Mutating a minibinder against a DUF6957 domain-containing protein

Target sequence: MTNILRSVVELLGSAGDPAIGFEGSVEAAEAHAILNFAGRQYCLVREWIIVEIEVTNEYRVDLASDGLSPFVLYAADVVLHSTGKRRPGDWVRSTYQTFIIPEHVFQTRNTTYVLVGPGSRKRLPWKQ

Starting binder: RRLRELFEEIAEIFARNPAAFALFSAAVGEDAADIEIAGSSSPDGPHGRLEFEFDDDGLDVYVYDRDRDEFRFLFRIQ

Predicted complex (target, then binder):
Amino acid sequence: MTNILRSVVELLGSAGDPAIGFEGSVEAAEAHAILNFAGRQYCLVREWIIVEIEVTNEYRVDLASDGLSPFVLYAADVVLHSTGKRRPGDWVRSTYQTFIIPEHVFQTRNTTYVLVGPGSRKRLPWKQ
Amino acid sequence: RRLRELFEEIAEIFARNPAAFALFSAAVGEDAADIEIAGSSSPDGPHGRLEFEFDDDGLDVYVYDRDRDEFRFLFRIQ
């Protein structure tokens, strides 16, 4: 238990692997979301981290059978949520990512997160 | 009683660090990654409202669900 907490603290202090998000204005990112993801909630975020949860192979297969992968998104800065469910400046942590991965987007079953600006990719041990 | 002090330290870390809470919950809770969680980043409320319940054996962590206007269980540390 405490080893996982230590890993989280170390993860947050690490640089991770740099990743490039959507490289336009917020207005362009919102227009992109409206044009491409109509009918779904979308959320523009900054200061984002894609985190792979290092699950067992068995659990990864279980997730895959549901169309999911063992990745979650943490973003420290919500810019805009399409329904207003999240307020600008909120932080958010997503559910598991789906297999369909449009460029510069982190998609879950309930929300399409548009990743604005630079972010990172990191890995986190799983309690299992 | 040393376990209680440890749980109090953990609860303080989560209360002050929404990123730590958010990622830890995804790493230890089987159901926690099935719930999108969020909160305010303002100095007055750096994250969603958390409640911590201690007993002799562990720490239960709840998060406020804005849609239901109620606290929901996320995970237990034991």

All structures and binding outcomes here are a computer model's predictions, and none is a measurement.

1. Q: Binder A20, in helix 2, grazes target V8 and L12, while A38, in strand 1, rests on target R86 and V92. What do A20Y and A38Y do together? A: The variant is a far poorer predicted binder, so the starting design remains the incumbent, the best so far. The model finds no reliable way to place the variant on the target. A bulky ring may not fit where an alanine sat, but either mutation could be responsible.

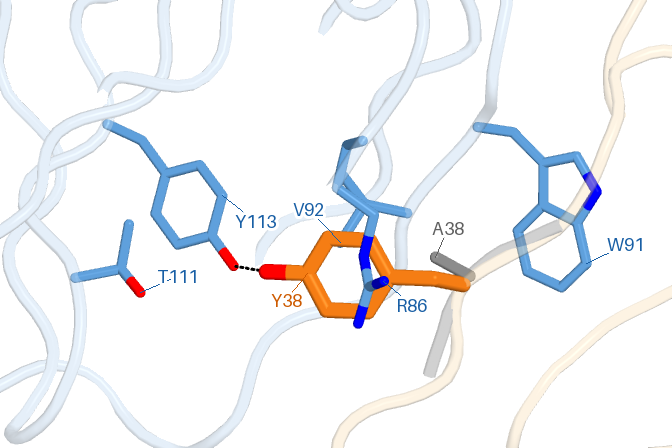
A38Y with target R86, W91 and V92; in the close-ups, the old side chain is gray, the new one orange and target residues blue. Throughout, dashed lines are the polar contacts of just the one model drawn; the description keeps to bonds found in a majority of the models.

2. Q: In helix 2, binder A26 lies against target R93. How does A26H fare? A: It gives a poorer predicted binder and is dropped. Histidine keeps R93, reaches target I53 and Y96, and hydrogen-bonds to Y96. However, neighbouring binder A27 loses its packing on target L124 and its backbone hydrogen bond with K127. The larger side chain probably nudges this part of the helix out of place.

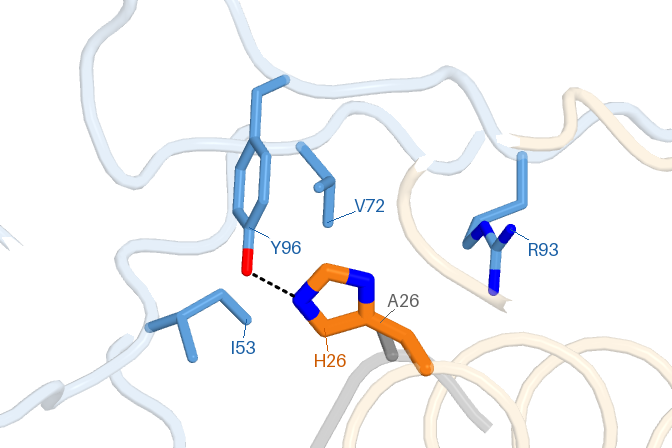
A26H with target I53, V72, R93 and Y96.

3. Q: Binder loop residue H47 only brushes target W91. What follows from H47N? A: Predicted binding is about the same, and the incumbent stays. Asparagine makes equally faint contact, now with target K85 and R86, which suggests that this position contributes little.

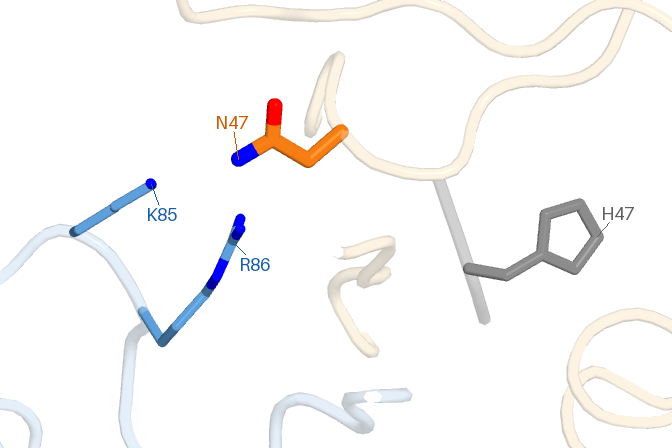
H47N with target K85 and R86, the old binder overlaid on the new pose.

4. Q: Binder A27, in helix 2, touches target L124 and shares a backbone hydrogen bond with K127; E30, in helix 3, skims target Y59. What happens with A27V and E30D? A: The variant is neither a better nor a poorer predicted binder, and is not kept. Valine contacts target I4, L124, W126 and K127 but lacks the backbone bond. Aspartate hydrogen-bonds to target Y59 and leans on W126. Gains and losses may cancel here.

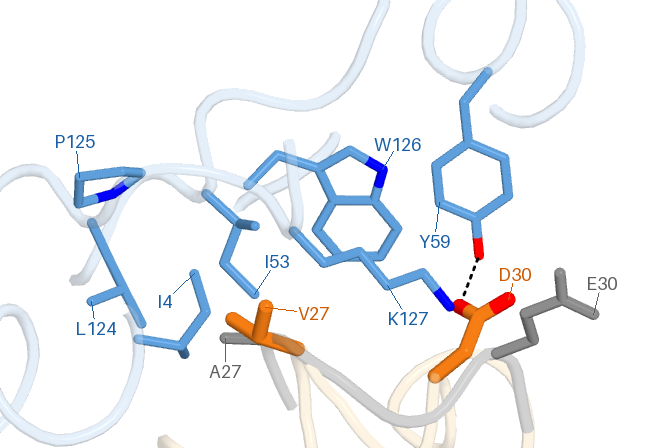
A27V and E30D with target I4, Y59, L124, W126 and K127.

5. Q: Binder loop residue D67 forms a salt bridge with target K85. What does D67E do? A: The prediction hardly moves, so D67 stays. Glutamate makes the same salt bridge, and the flexible lysine can presumably meet an acid of either length.

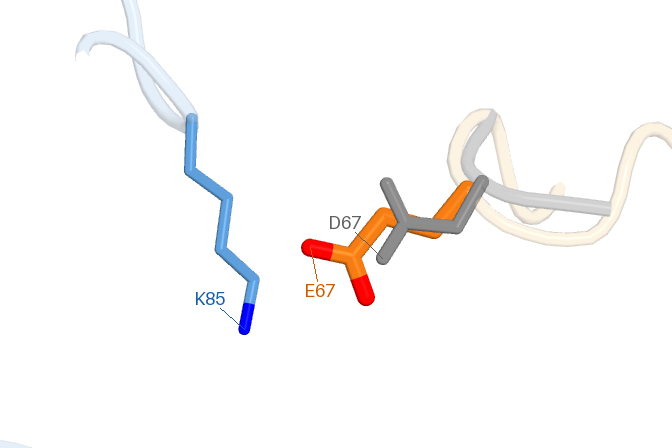
D67E with target K85.

6. Q: Binder E30 has only a glancing contact with target Y59, and E70, in strand 4, has no lasting one with the target. How do E30P and E70R compare? A: They leave predicted binding level with the incumbent and are set aside. Proline sits against target Y59 and W126, while arginine finds no regular partner. Ring-on-ring packing is chemically reasonable, but the pair shows no net benefit.

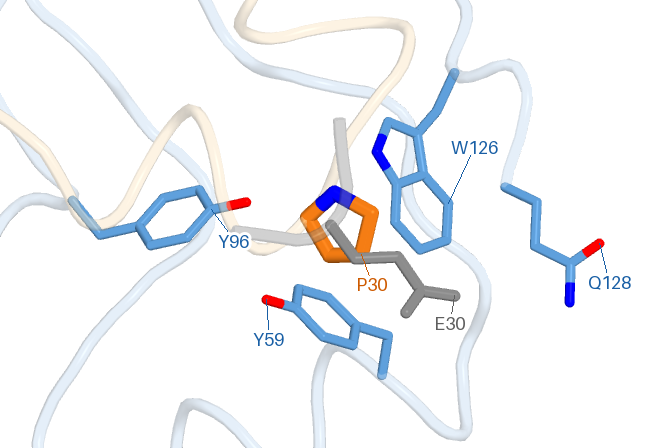
E30P with target Y59, Y96 and W126.

7. Q: Binder A22, in helix 2, nestles against target Y74 and R93, and its backbone hydrogen-bonds to R93. What comes of A22R? A: A poorer predicted binder results, and alanine stays. Arginine keeps the backbone bond, hydrogen-bonds to target Y74 and lies against Y74 and W91. Binder L23 and E30 gain contacts, but binder P18 and F21 come off target W91, and V28 leaves target I4. The long side chain seems to claim W91 at its neighbours' expense, and a positive charge near target R93 may also hurt.

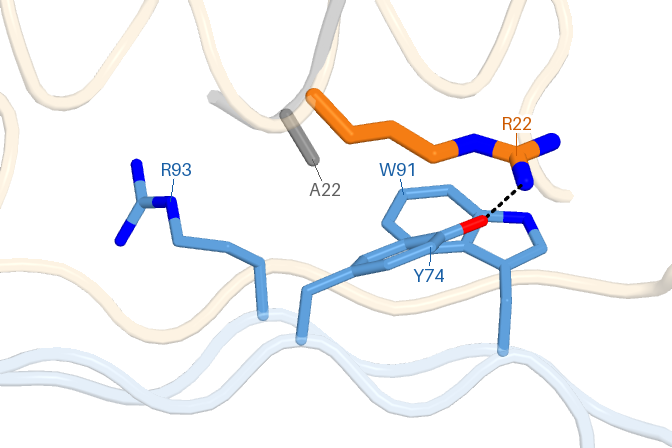
A22R with target Y74, W91 and R93.

8. Q: Binder A38 sits on target R86 and V92. What is the effect of A38S? A: Predicted binding is essentially unchanged, and the mutation is not adopted here. Serine preserves both contacts and adds a hydrogen bond to R86. It is apparently small enough to fit, though a new hydrogen bond may only replace one made with water.

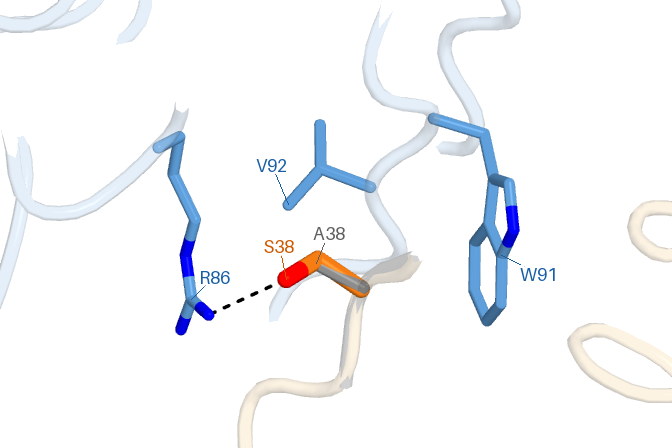
A38S with target R86, W91 and V92.

9. Q: Binder F21, in helix 2, lies on target W91. Loop residue E36 forms salt bridges with target K85 and R86, touches V92 and hydrogen-bonds to Y113. What do F21Y and E36L bring? A: The pair makes a far poorer predicted binder and is discarded. No trustworthy complex emerges to inspect. Leucine can make neither the salt bridges nor the side-chain hydrogen bond, a plausible cause, but the new hydroxyl at position 21 cannot be cleared of blame.

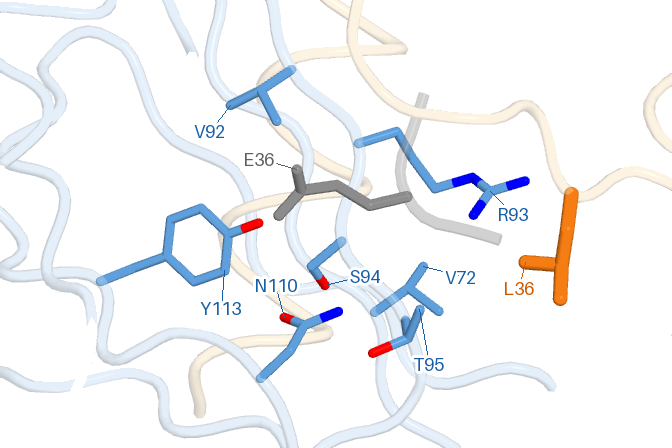
E36L with target V92, R93 and Y113, the variant overlaid on the earlier design's pose.

10. Q: From a loop, binder S41 hydrogen-bonds to the backbone of target G89. How does S41P turn out? A: The variant roughly ties with the incumbent in predicted binding, and serine stays. Proline simply rests against G89, so the hydrogen bond appears dispensable.

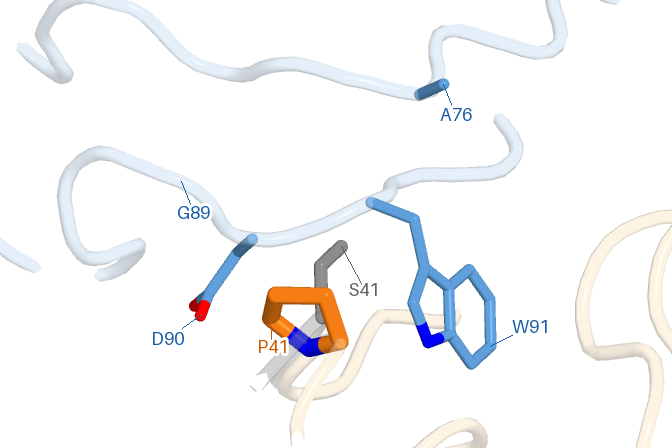
S41P with target G89, D90 and W91.

11. Q: Binder loop residue G45 has no consistent contact with the target. What does G45D do? A: This variant is a better predicted binder and becomes the incumbent. Aspartate just reaches target R87, a contact too light to explain the result by itself. Attraction to the target's basic K85, R86 and R87 loop may help, as may replacing a flexible glycine.

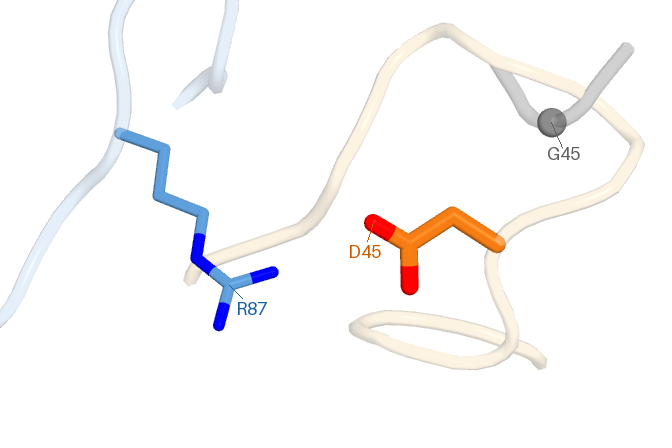
G45D with target R87, the old binder overlaid on the new pose.

12. Q: Binder L6, in helix 1, makes no regular target contact, and loop residue G29 grazes target W126. What happens when L6E and G29D are added? A: Together they yield a better predicted binder, the new incumbent. E6 brushes target M1, and D29 has no stable partner. Binder L23 gains target Y74, and E36 gains a hydrogen bond to target T111. Binder A32 trades its contacts with target Y96 for a backbone hydrogen bond to R93, while binder D31 loses a salt bridge to that arginine. The benefit may be indirect, through a resettling of the binder, and neither mutation can be credited alone.

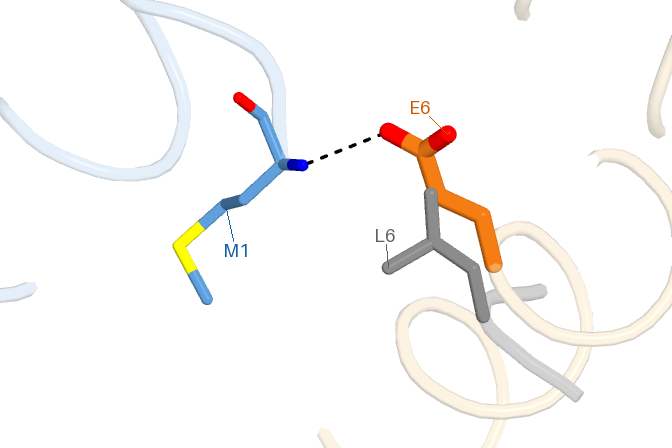
L6E with target M1.

13. Q: Binder E36 now pairs with target R86, touches V92 and hydrogen-bonds to T111 and Y113, while D67 only skims target K85. What follows from E36K and D67E? A: The result is a far poorer predicted binder, with no dependable placement on the target, and the incumbent holds. D67E alone was harmless in variant 5, on an earlier background, so suspicion falls on E36K. It replaces the acid that pairs with R86 by a charge that should repel it.

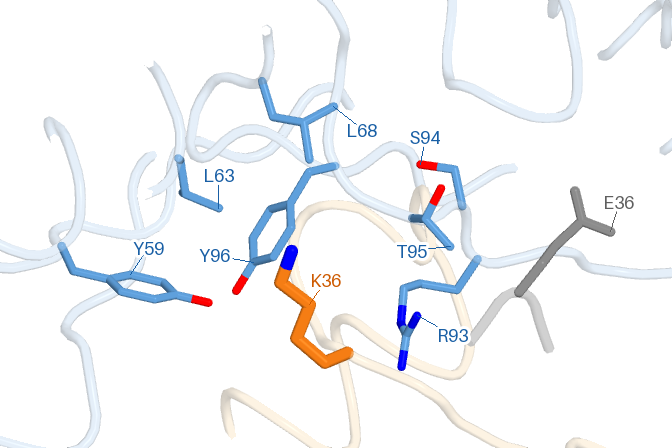
E36K with target R93, S94, T95 and Y96, the variant overlaid on the earlier design's pose.

14. Q: Binder A27 still meets target L124 and the K127 backbone, and D34, in helix 3, lightly touches target T95. How do A27W and D34E fare? A: They make a poorer predicted binder and are not carried forward. Tryptophan spreads across target I4, S7, V8, L124, P125 and K127, hydrogen-bonding with the last two, and E34 hydrogen-bonds to target Y59. Yet binder L23 loses target Y74, and V28 loses target I4. The big ring may wedge helix 2 away, although D34E could contribute.

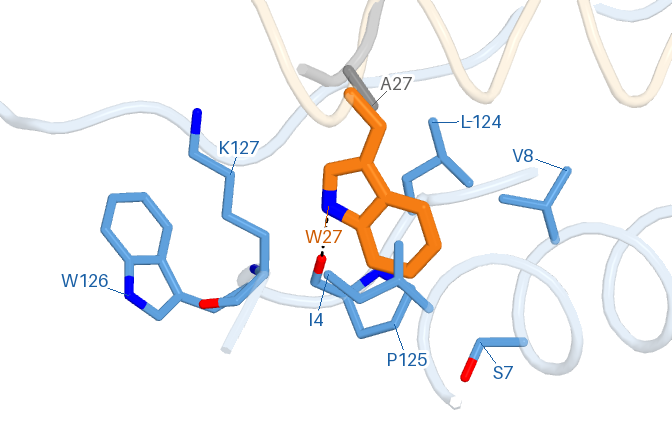
A27W with target I4, S7, V8, L124, P125 and K127.

15. Q: Starting from the same contacts, A27 with target L124 and K127 and D34 with target T95, what do A27V and D34E do? A: This variant is an about equal predicted binder, so the incumbent stays. Valine touches target I53, L124 and W126 and retains the K127 backbone bond. E34 grazes target Y59, T95 and Y96, and binder L23 gains target L124. Since this variant differs from the previous one only at position 27, that loss traces to tryptophan, probably through its size.

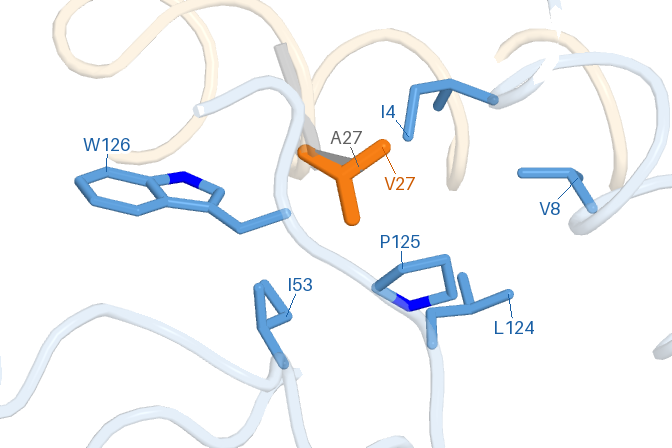
A27V with target I53, L124 and W126.

16. Q: Binder A15, in helix 1, has no persistent target contact, and A38 rests on target R86 and V92. What comes of A15Q with A38S? A: The variant is a better predicted binder and takes over as incumbent. Q15 remains without a partner, while S38 keeps both contacts and hydrogen-bonds to R86. Binder E36 now also packs against R86, though F14 leaves target L5 and G39 loses one hydrogen bond to target W91. A38S alone changed little in variant 8, so the gain could come from A15Q, the combination or the changed background; the contacts do not settle it.

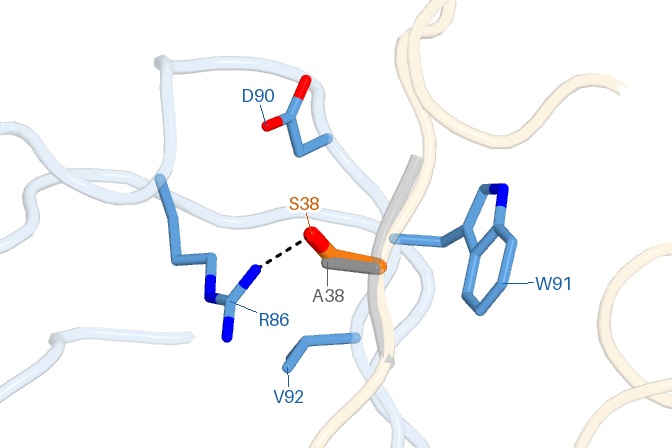
A38S with target R86, D90, W91 and V92.

The best design overall carries L6E, A15Q, G29D, A38S and G45D. It is a far better predicted binder than the start, and its interface is modelled with confidence.

Final binder: RRLREEFEEIAEIFQRNPAAFALFSAAVDEDAADIEISGSSSPDDPHGRLEFEFDDDGLDVYVYDRDRDEFRFLFRIQ

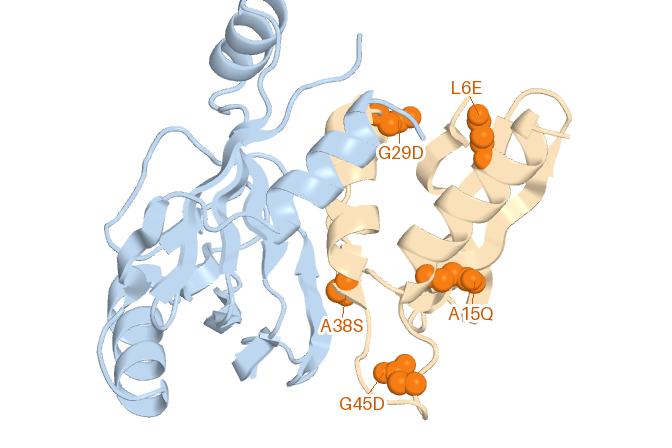
The final complex, with the target pale blue, the binder pale orange and side chains that differ from the start as orange spheres.

For this target, the predictions favor a closely seated helix 2 and a paired strand. Nonpolar binder I10, I13, L23, F24 and V28 cover target I4, L5, V51 and Y74, while P18 and F21 lie on target W91. Binder I37 and G39 make backbone hydrogen bonds with target R93 and W91, and R93 also bonds to binder S25 and several backbone groups.

Small side chains are favored where the fit is close: alanine at binder positions 22 and 26, alanine or valine at 27, and alanine or serine at 38. Acids suit the target's basic loop, with binder E36 pairing with R86 and, in the final model, D45 with R87. Binder positions 30, 41, 47 and 67 tolerate the substitutions tried.

The predictions argue against bulky residues at 22, 26 and 27, which add contacts of their own while their neighbours lose some. With less certainty, because the mutations came in pairs, they also discourage removing the acid at 36 and placing tyrosines at both 20 and 38.